# Substitutions in a minibinder against an SCP2 domain protein

The target was the SCP2 sterol-binding domain-containing protein from Acinetobacter baumannii.

Target sequence: SAKVIEVDCLSPPLRIFILPAGDGLHFAAQHEAEVDCTLRAPAGNLLHLALARDKTRGLHSPEVSMDGDSAALLELAGIL

Starting binder sequence: MTLKDVYKAALKIAKKNPGKDGNISDKDELELAKLFPKVVPDLTENQARFAAFSLYLIAKEILEEEEEQ

Computed backbone of the complex, before any changes:
């Protein structure tokens, strides 16, 4: 799938983009085109999500929000 | 190895890449990603790479905030 996910770290403030690549994923700090879904969370929640095998609990945490095509994000979480 | 040790590794990489244009190299990203399996079992390559990239950017942002004080 050619979906683009923005990860918006709230504290410290920074952005990470997860982009499709021919043989997997590419991560970038900048992306000017439209994104399909934005995941917003503090750094601790983001690192927990990155490292958890089952992301369900972390994605439903009250400190975490999703805006846009959440199905695209959930598909990406399965690939990760 | 602990997650604190991995964070220290990320800080070392961030210190040699000062300023907003100091993106992590592919080599350094991969080397940082190889450390995460020593802390958390059963990570996929994508999980480790994303965690490494994320931790690097977090470390870099914290260093830049400290330098501005």
């Amino acid at each position: 799938s050619a979906k683009v996910i923005e990860v918006d770290c709230l504290s410290p403030p920074l952005r990470i983009f997860i982009l499709p690549a021919g043989d997997g994923l590419h991560f970038a700090a900048q992306h000017e085109a439209e994104v399909d879904c934005t995941l917003r969370a503090p750094a601790g929640n983001l690192l927990h999500l990155a490292l958890a095998r089952d992301k369900t609990r972390g994605l439903h945490s009250p400190e975490v929000s999703m805006d846009g095509d959440s199905a695209a994000l959930l598909e990406l979480a399965g690939i990760l | 190895m602990t997650l604190k040790d991995v964070y220290k590794a990320a800080l070392k990489i961030a210190k040699k890449n000062p300023g907003k244009d100091g993106n992590i190299s592919d080599k350094d990203e991969l080397e940082l990603a190889k450390l995460f399996p020593k802390v958390v079992p059963d990570l996929t390559e994508n999980q480790a790479r994303f965690a490494a990239f994320s931790l690097y950017l977090i470390a870099k942002e914290i260093l830049e905030e400290e330098e501005e004080q």

All structures and binding changes described here were predicted by computation, not observed in experiments.

## Round 1

The binder substitutions p.Asp42Gly and p.Leu57Ala were together favored over the starting design. Loop residue 42 gave up its salt bridge with target Arg53. In helix 3, the smaller Ala57 kept target Leu14 and met Ile16 instead of Ala29. Less bulk may have let the helix settle, though neither substitution was tested alone. Both were carried forward, making this design the baseline.

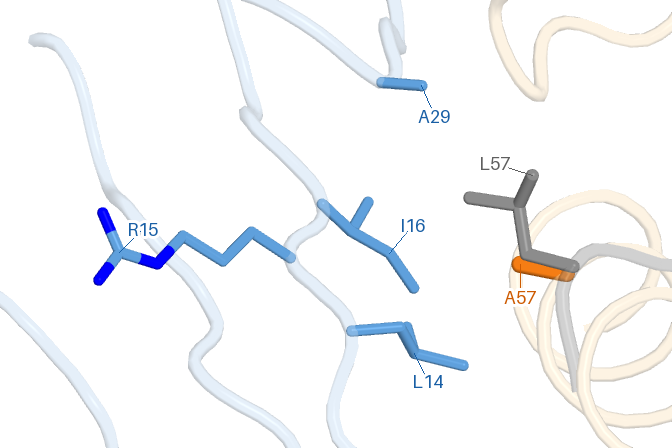
The p.Leu57Ala site, with the old side chain gray, the new one orange, and target Leu14, Arg15, Ile16 and Ala29 blue. Throughout, dashed lines are the polar contacts of just the one model drawn; the discussion ignores those that don't recur across predictions.

## Round 2

Combining p.Val40Ile with p.Asn46Asp gave a design that the calculation strongly disfavored against the baseline. Loop residue 40 still touched target Leu51, although binder Leu43 no longer did. In helix 3, Asn46 had rested against target Leu25 and Leu80, whereas aspartate only grazed Phe27 and Leu80. A charge was probably costly among these nonpolar side chains. Neither substitution was kept.

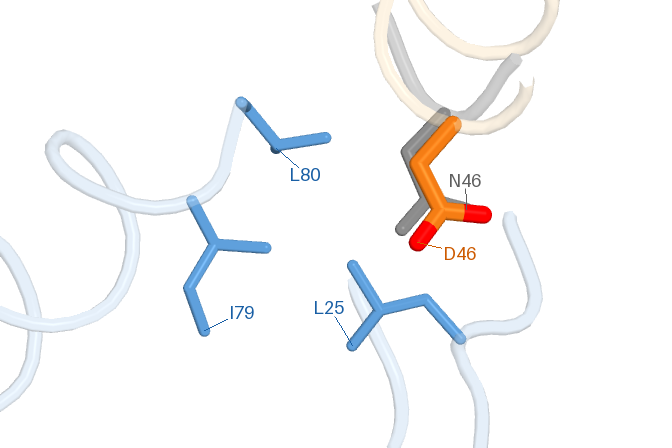
The p.Asn46Asp substitution beside target Leu25, Ile79 and Leu80.

## Round 3

Two helix 3 substitutions, p.Ala51Ile and p.Phe53Ile, were heavily disfavored and dropped. Ala51 had brushed target Ala50 and Leu51, while Phe53 had covered target Ile16, Phe27, Ala28 and Ala29. The variant could not be placed reliably, so crowding at 51 and the missing ring at 53 remained only possible explanations.

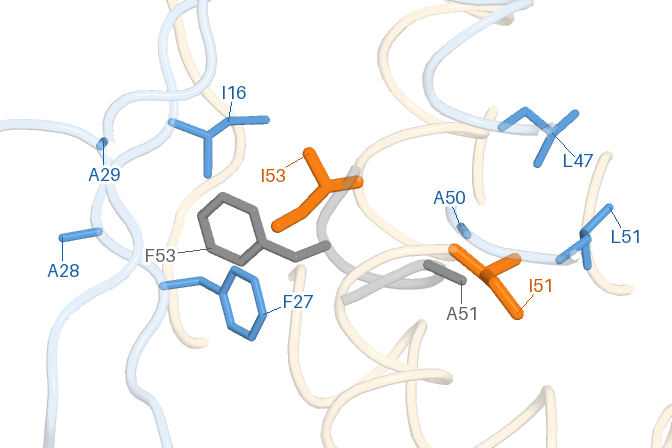
The p.Phe53Ile and p.Ala51Ile sites with target Ile16, Phe27, Ala50 and Leu51.

## Round 4

Next came p.Glu29Arg and p.Arg49Gln, a pair the calculation favored. In helix 2, Glu29 had scarcely reached target Phe27. Arginine, with its longer side chain, lay against target Ile16 and Phe27 and hydrogen-bonded to the Phe27 backbone. In helix 3, residue 49 kept its contact with that ring but lost a hydrogen bond to the target Leu25 backbone.

The binder also shifted, its Asn23 and Asp26 now bonding to the target backbone at Arg15 and Ala29, respectively. The predicted gain may have reflected this whole rearrangement. Both substitutions entered the baseline.

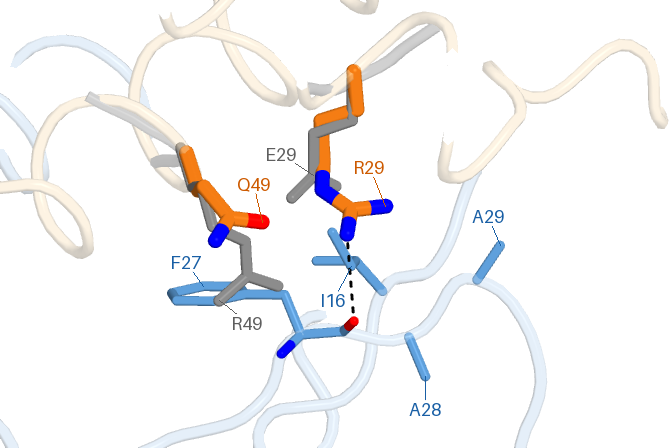
The p.Glu29Arg and p.Arg49Gln sites near target Ile16 and Phe27, with the old binder superimposed on the new pose.

## Round 5

With p.Phe50Leu and p.Phe53Tyr in helix 3, the design was disfavored, and the baseline stood. Phe50 had touched target Phe27, Leu46, Leu49 and Ala50, of which leucine retained only Ala50. Tyr53 added hydrogen bonds to the target backbone at Val7, Cys9 and Leu14. Either these failed to offset the lost packing, or burying the hydroxyl carried its own cost.

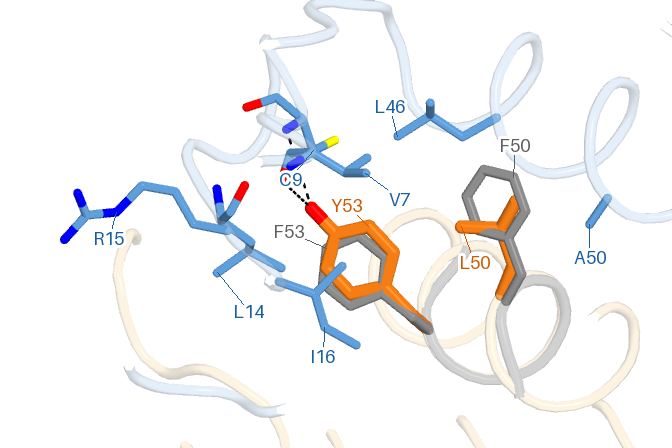
The p.Phe53Tyr and p.Phe50Leu sites among target Val7, Cys9, Leu14, Leu46 and Ala50.

## Round 6

The pairing of p.Gln49Leu and p.Phe50Tyr was strongly disfavored and set aside. Both original residues had contacted target Phe27, but no dependable arrangement emerged for their replacements. Tyrosine's hydroxyl may have been ill suited to the hydrophobic surroundings of binder position 50.

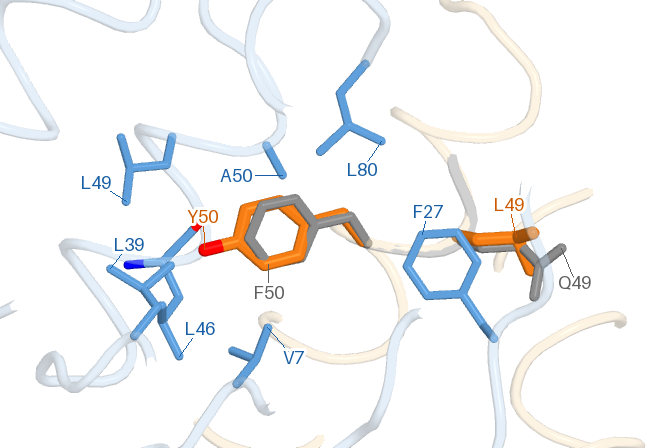
The p.Phe50Tyr and p.Gln49Leu variant overlaid on the earlier pose, near target Phe27, Leu46 and Leu49.

## Round 7

Introducing p.Arg29Trp and p.Glu61Thr produced a disfavored design. Trp29 spread over target Ile16, Phe27, Ala28 and Ala29 but lacked arginine's backbone hydrogen bond. In helix 3, residue 61 traded contact with target Pro12 for a bond to the Ser11 backbone. The new contacts apparently did not repay the losses, and the baseline was retained.

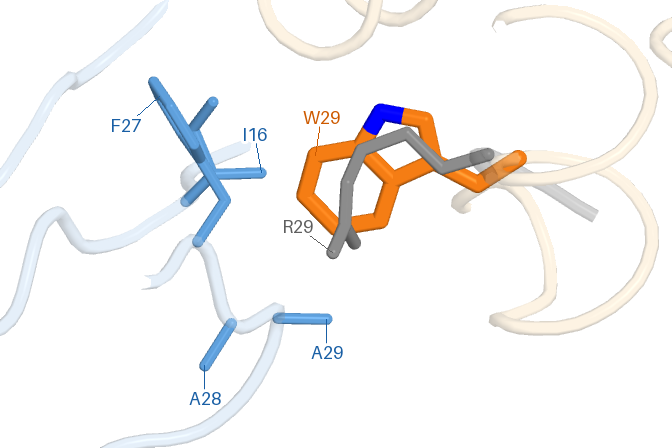
The p.Arg29Trp substitution with target Ile16, Phe27, Ala28 and Ala29.

## Round 8

The substitutions p.Asn23Leu and p.Phe53Leu were disfavored by a wide margin and discarded. Loop residue 23 lost its hydrogen bond to the target Arg15 backbone, a bond that leucine's side chain cannot make. Phe53 had nestled among target Cys9, Leu14, Arg15 and Ile16, whereas leucine reached only Ile16 and Phe27. Both changes plausibly loosened the hold on this target strand.

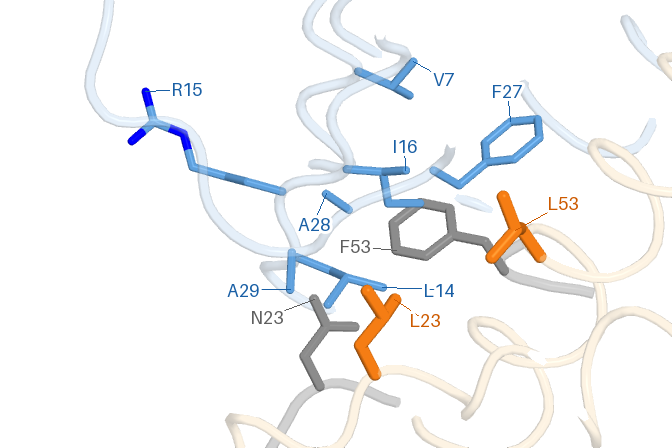
The p.Phe53Leu and p.Asn23Leu sites beside target Leu14, Arg15, Ile16 and Phe27.

## Round 9

For p.Asp26Trp and p.Pro41Glu, the calculation was essentially indifferent, and neither was adopted. Residue 26, in helix 2, lost its bond to the target Ala29 backbone, and loop residue 41 lost a faint contact with target Arg53. Neither replacement engaged the target consistently, suggesting that those interactions were dispensable.

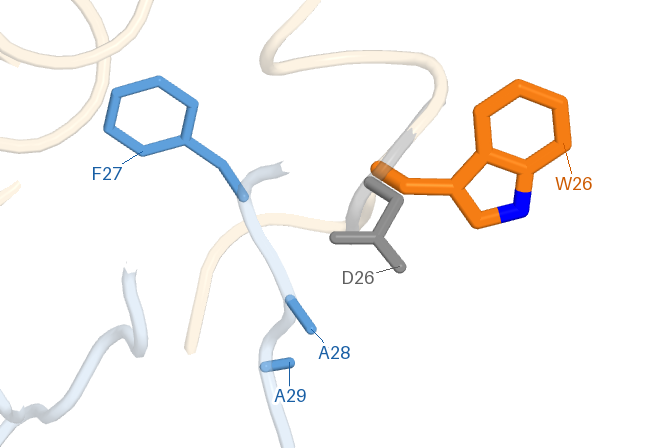
The p.Asp26Trp substitution near target Phe27, Ala28 and Ala29.

## Round 10

A design carrying p.Arg29Tyr and p.Gln49Trp was strongly disfavored, leaving the baseline unchanged. Tyr29 preserved contact with target Ile16 and Phe27 but, like tryptophan earlier, lacked the backbone hydrogen bond. Trp49 touched target Phe27 as glutamine had, its bulk finding no new partner. The missing bond may have contributed, though the contacts did not fully explain so large a drop.

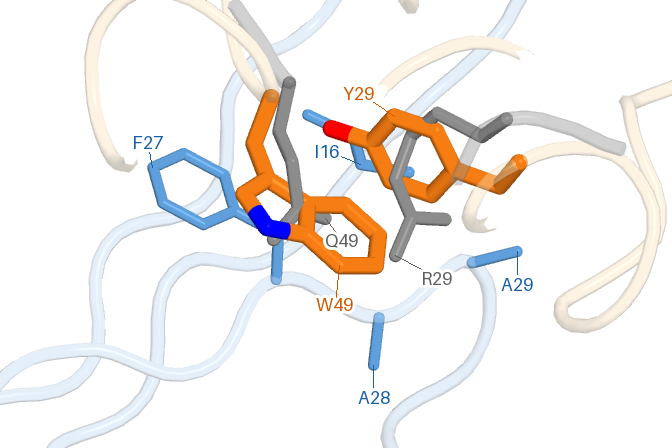
The p.Arg29Tyr and p.Gln49Trp sites with target Ile16 and Phe27.

## Round 11

Together, p.Phe50Val and p.Ile58Thr were sharply disfavored and went no further. Ile58, in helix 3, had leaned on target Ala43 and Leu47. The variant's placement was too uncertain to interpret, but both substitutions removed nonpolar surface, and valine and threonine generally suit helices poorly.

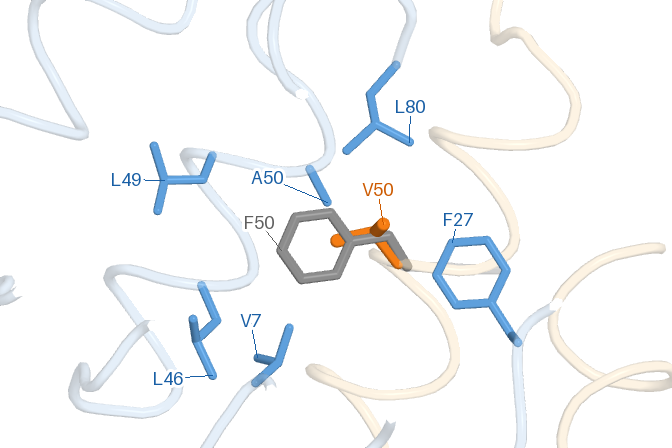
The p.Phe50Val site, with the variant overlaid on the earlier pose, near target Phe27, Leu46 and Ala50.

## Round 12

When p.Gln47Arg and p.Glu67Ala were made in helix 3, the calculation favored the result. Arg47 kept glutamine's contact with target Leu80 and added hydrogen bonds to the target backbone at Ala50 and Leu51. Carbonyls at a helix end are good partners for arginine, which may have outweighed repulsion from nearby target Lys55. Residue 67 made no lasting target contact in either form, though removing its charge could have mattered. Both joined the baseline.

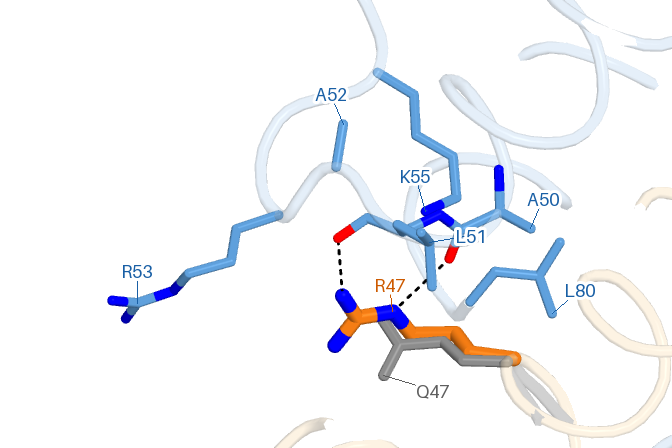
The p.Gln47Arg substitution beside target Ala50, Leu51, Lys55 and Leu80.

## Round 13

The combination of p.Lys20Gln and p.Phe53Asn was heavily disfavored and not kept. Loop residue 20 lost only glancing contacts with target Pro12, Pro13 and Leu14. Asn53 retained target Ile16 but let go of Cys9, Leu14 and Arg15. Replacing the ring with a small polar group seemed the likelier cause.

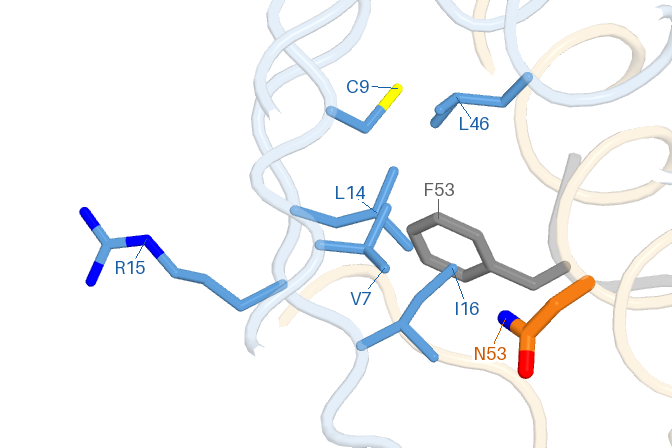
The p.Phe53Asn substitution among target Cys9, Leu14, Arg15 and Ile16.

## Round 14

Making p.Phe50Asp alongside p.Ala51Pro left the design strongly disfavored, and the baseline held. No trustworthy complex was predicted. Aspartate would have brought a charge to the hydrophobic patch that Phe50 occupied, while proline, lacking a backbone amide hydrogen, may have disrupted helix 3.

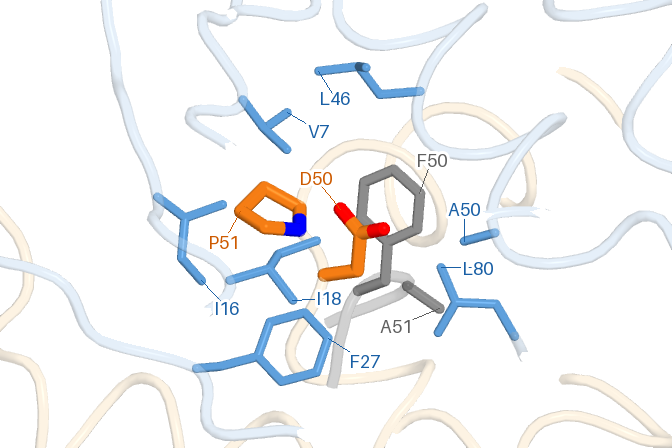
The p.Phe50Asp and p.Ala51Pro variant overlaid on the earlier pose, near target Val7, Phe27 and Leu46.

## Round 15

The substitutions p.Asn46Ser and p.Phe50Tyr were greatly disfavored and dropped. The shorter Ser46 kept target Phe27 but lost Leu25 and Leu80. Tyr50 held most of phenylalanine's contacts but lost target Phe27. This echoed round 6, although tyrosine again came with a second change.

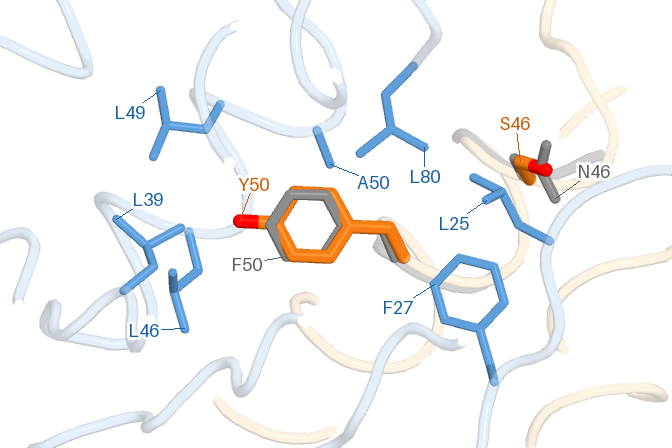
The p.Phe50Tyr and p.Asn46Ser sites with target Leu25, Phe27, Leu46 and Leu80.

## Round 16

A variant with p.Phe50Met and p.Ser54Phe was disfavored and did not replace the baseline. Met50 touched only target Phe27 and Leu80. One helical turn along, Phe54 gave up serine's bond to the target Leu46 backbone while reaching Val7, Cys9, Leu14 and Ile16. Binder Asn23 and Asp26 also lost their bonds to the target backbone, so the new ring may have displaced other contacts.

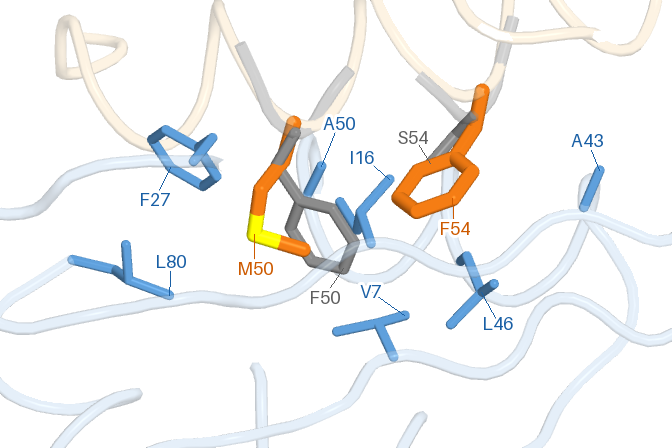
The p.Phe50Met and p.Ser54Phe sites among target Val7, Ile16, Phe27, Leu46 and Leu80.

## The resulting design

The round 12 design was the best overall and was strongly favored over the start. It carried p.Glu29Arg, p.Asp42Gly, p.Gln47Arg, p.Arg49Gln, p.Leu57Ala and p.Glu67Ala.

Final binder sequence: MTLKDVYKAALKIAKKNPGKDGNISDKDRLELAKLFPKVVPGLTENRAQFAAFSLYAIAKEILEEEAEQ

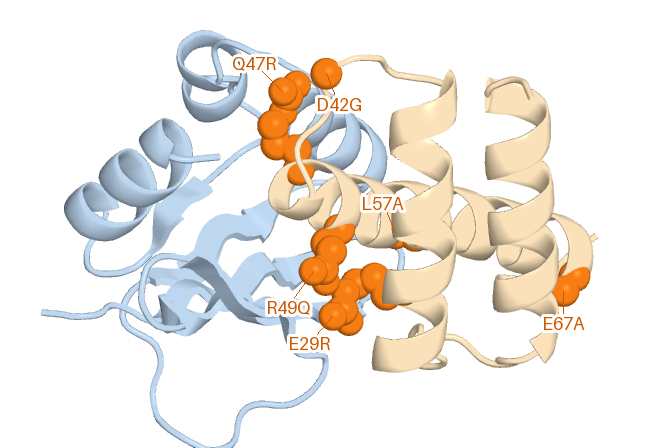
The whole final complex, with the target pale blue, the binder pale orange and the substituted side chains as orange spheres.

## What this target wants from a binder

The predictions favored a hydrophobic center on helix 3, with Phe50 against target Val7, Phe27, Leu46, Leu49 and Ala50, and Phe53 against target Cys9, Leu14, Arg15 and Ile16. Every design replacing either ring was disfavored, whether the newcomer was aliphatic, polar or tyrosine.

Around that center, favored designs used polar side chains to reach the target backbone, notably binder Asn23, Arg29 and Arg47. They also kept Asn46, a small Ser54 and a hydrophobic Ile58, and accepted the shorter Gln49 and Ala57. Binder positions 26 and 41 appeared tolerant.

The calculations argued against aromatic rings at binder position 29, aspartate or serine at 46, and isoleucine or proline at 51. Because substitutions always came in pairs, each preference remained an inference, best supported for the two phenylalanines.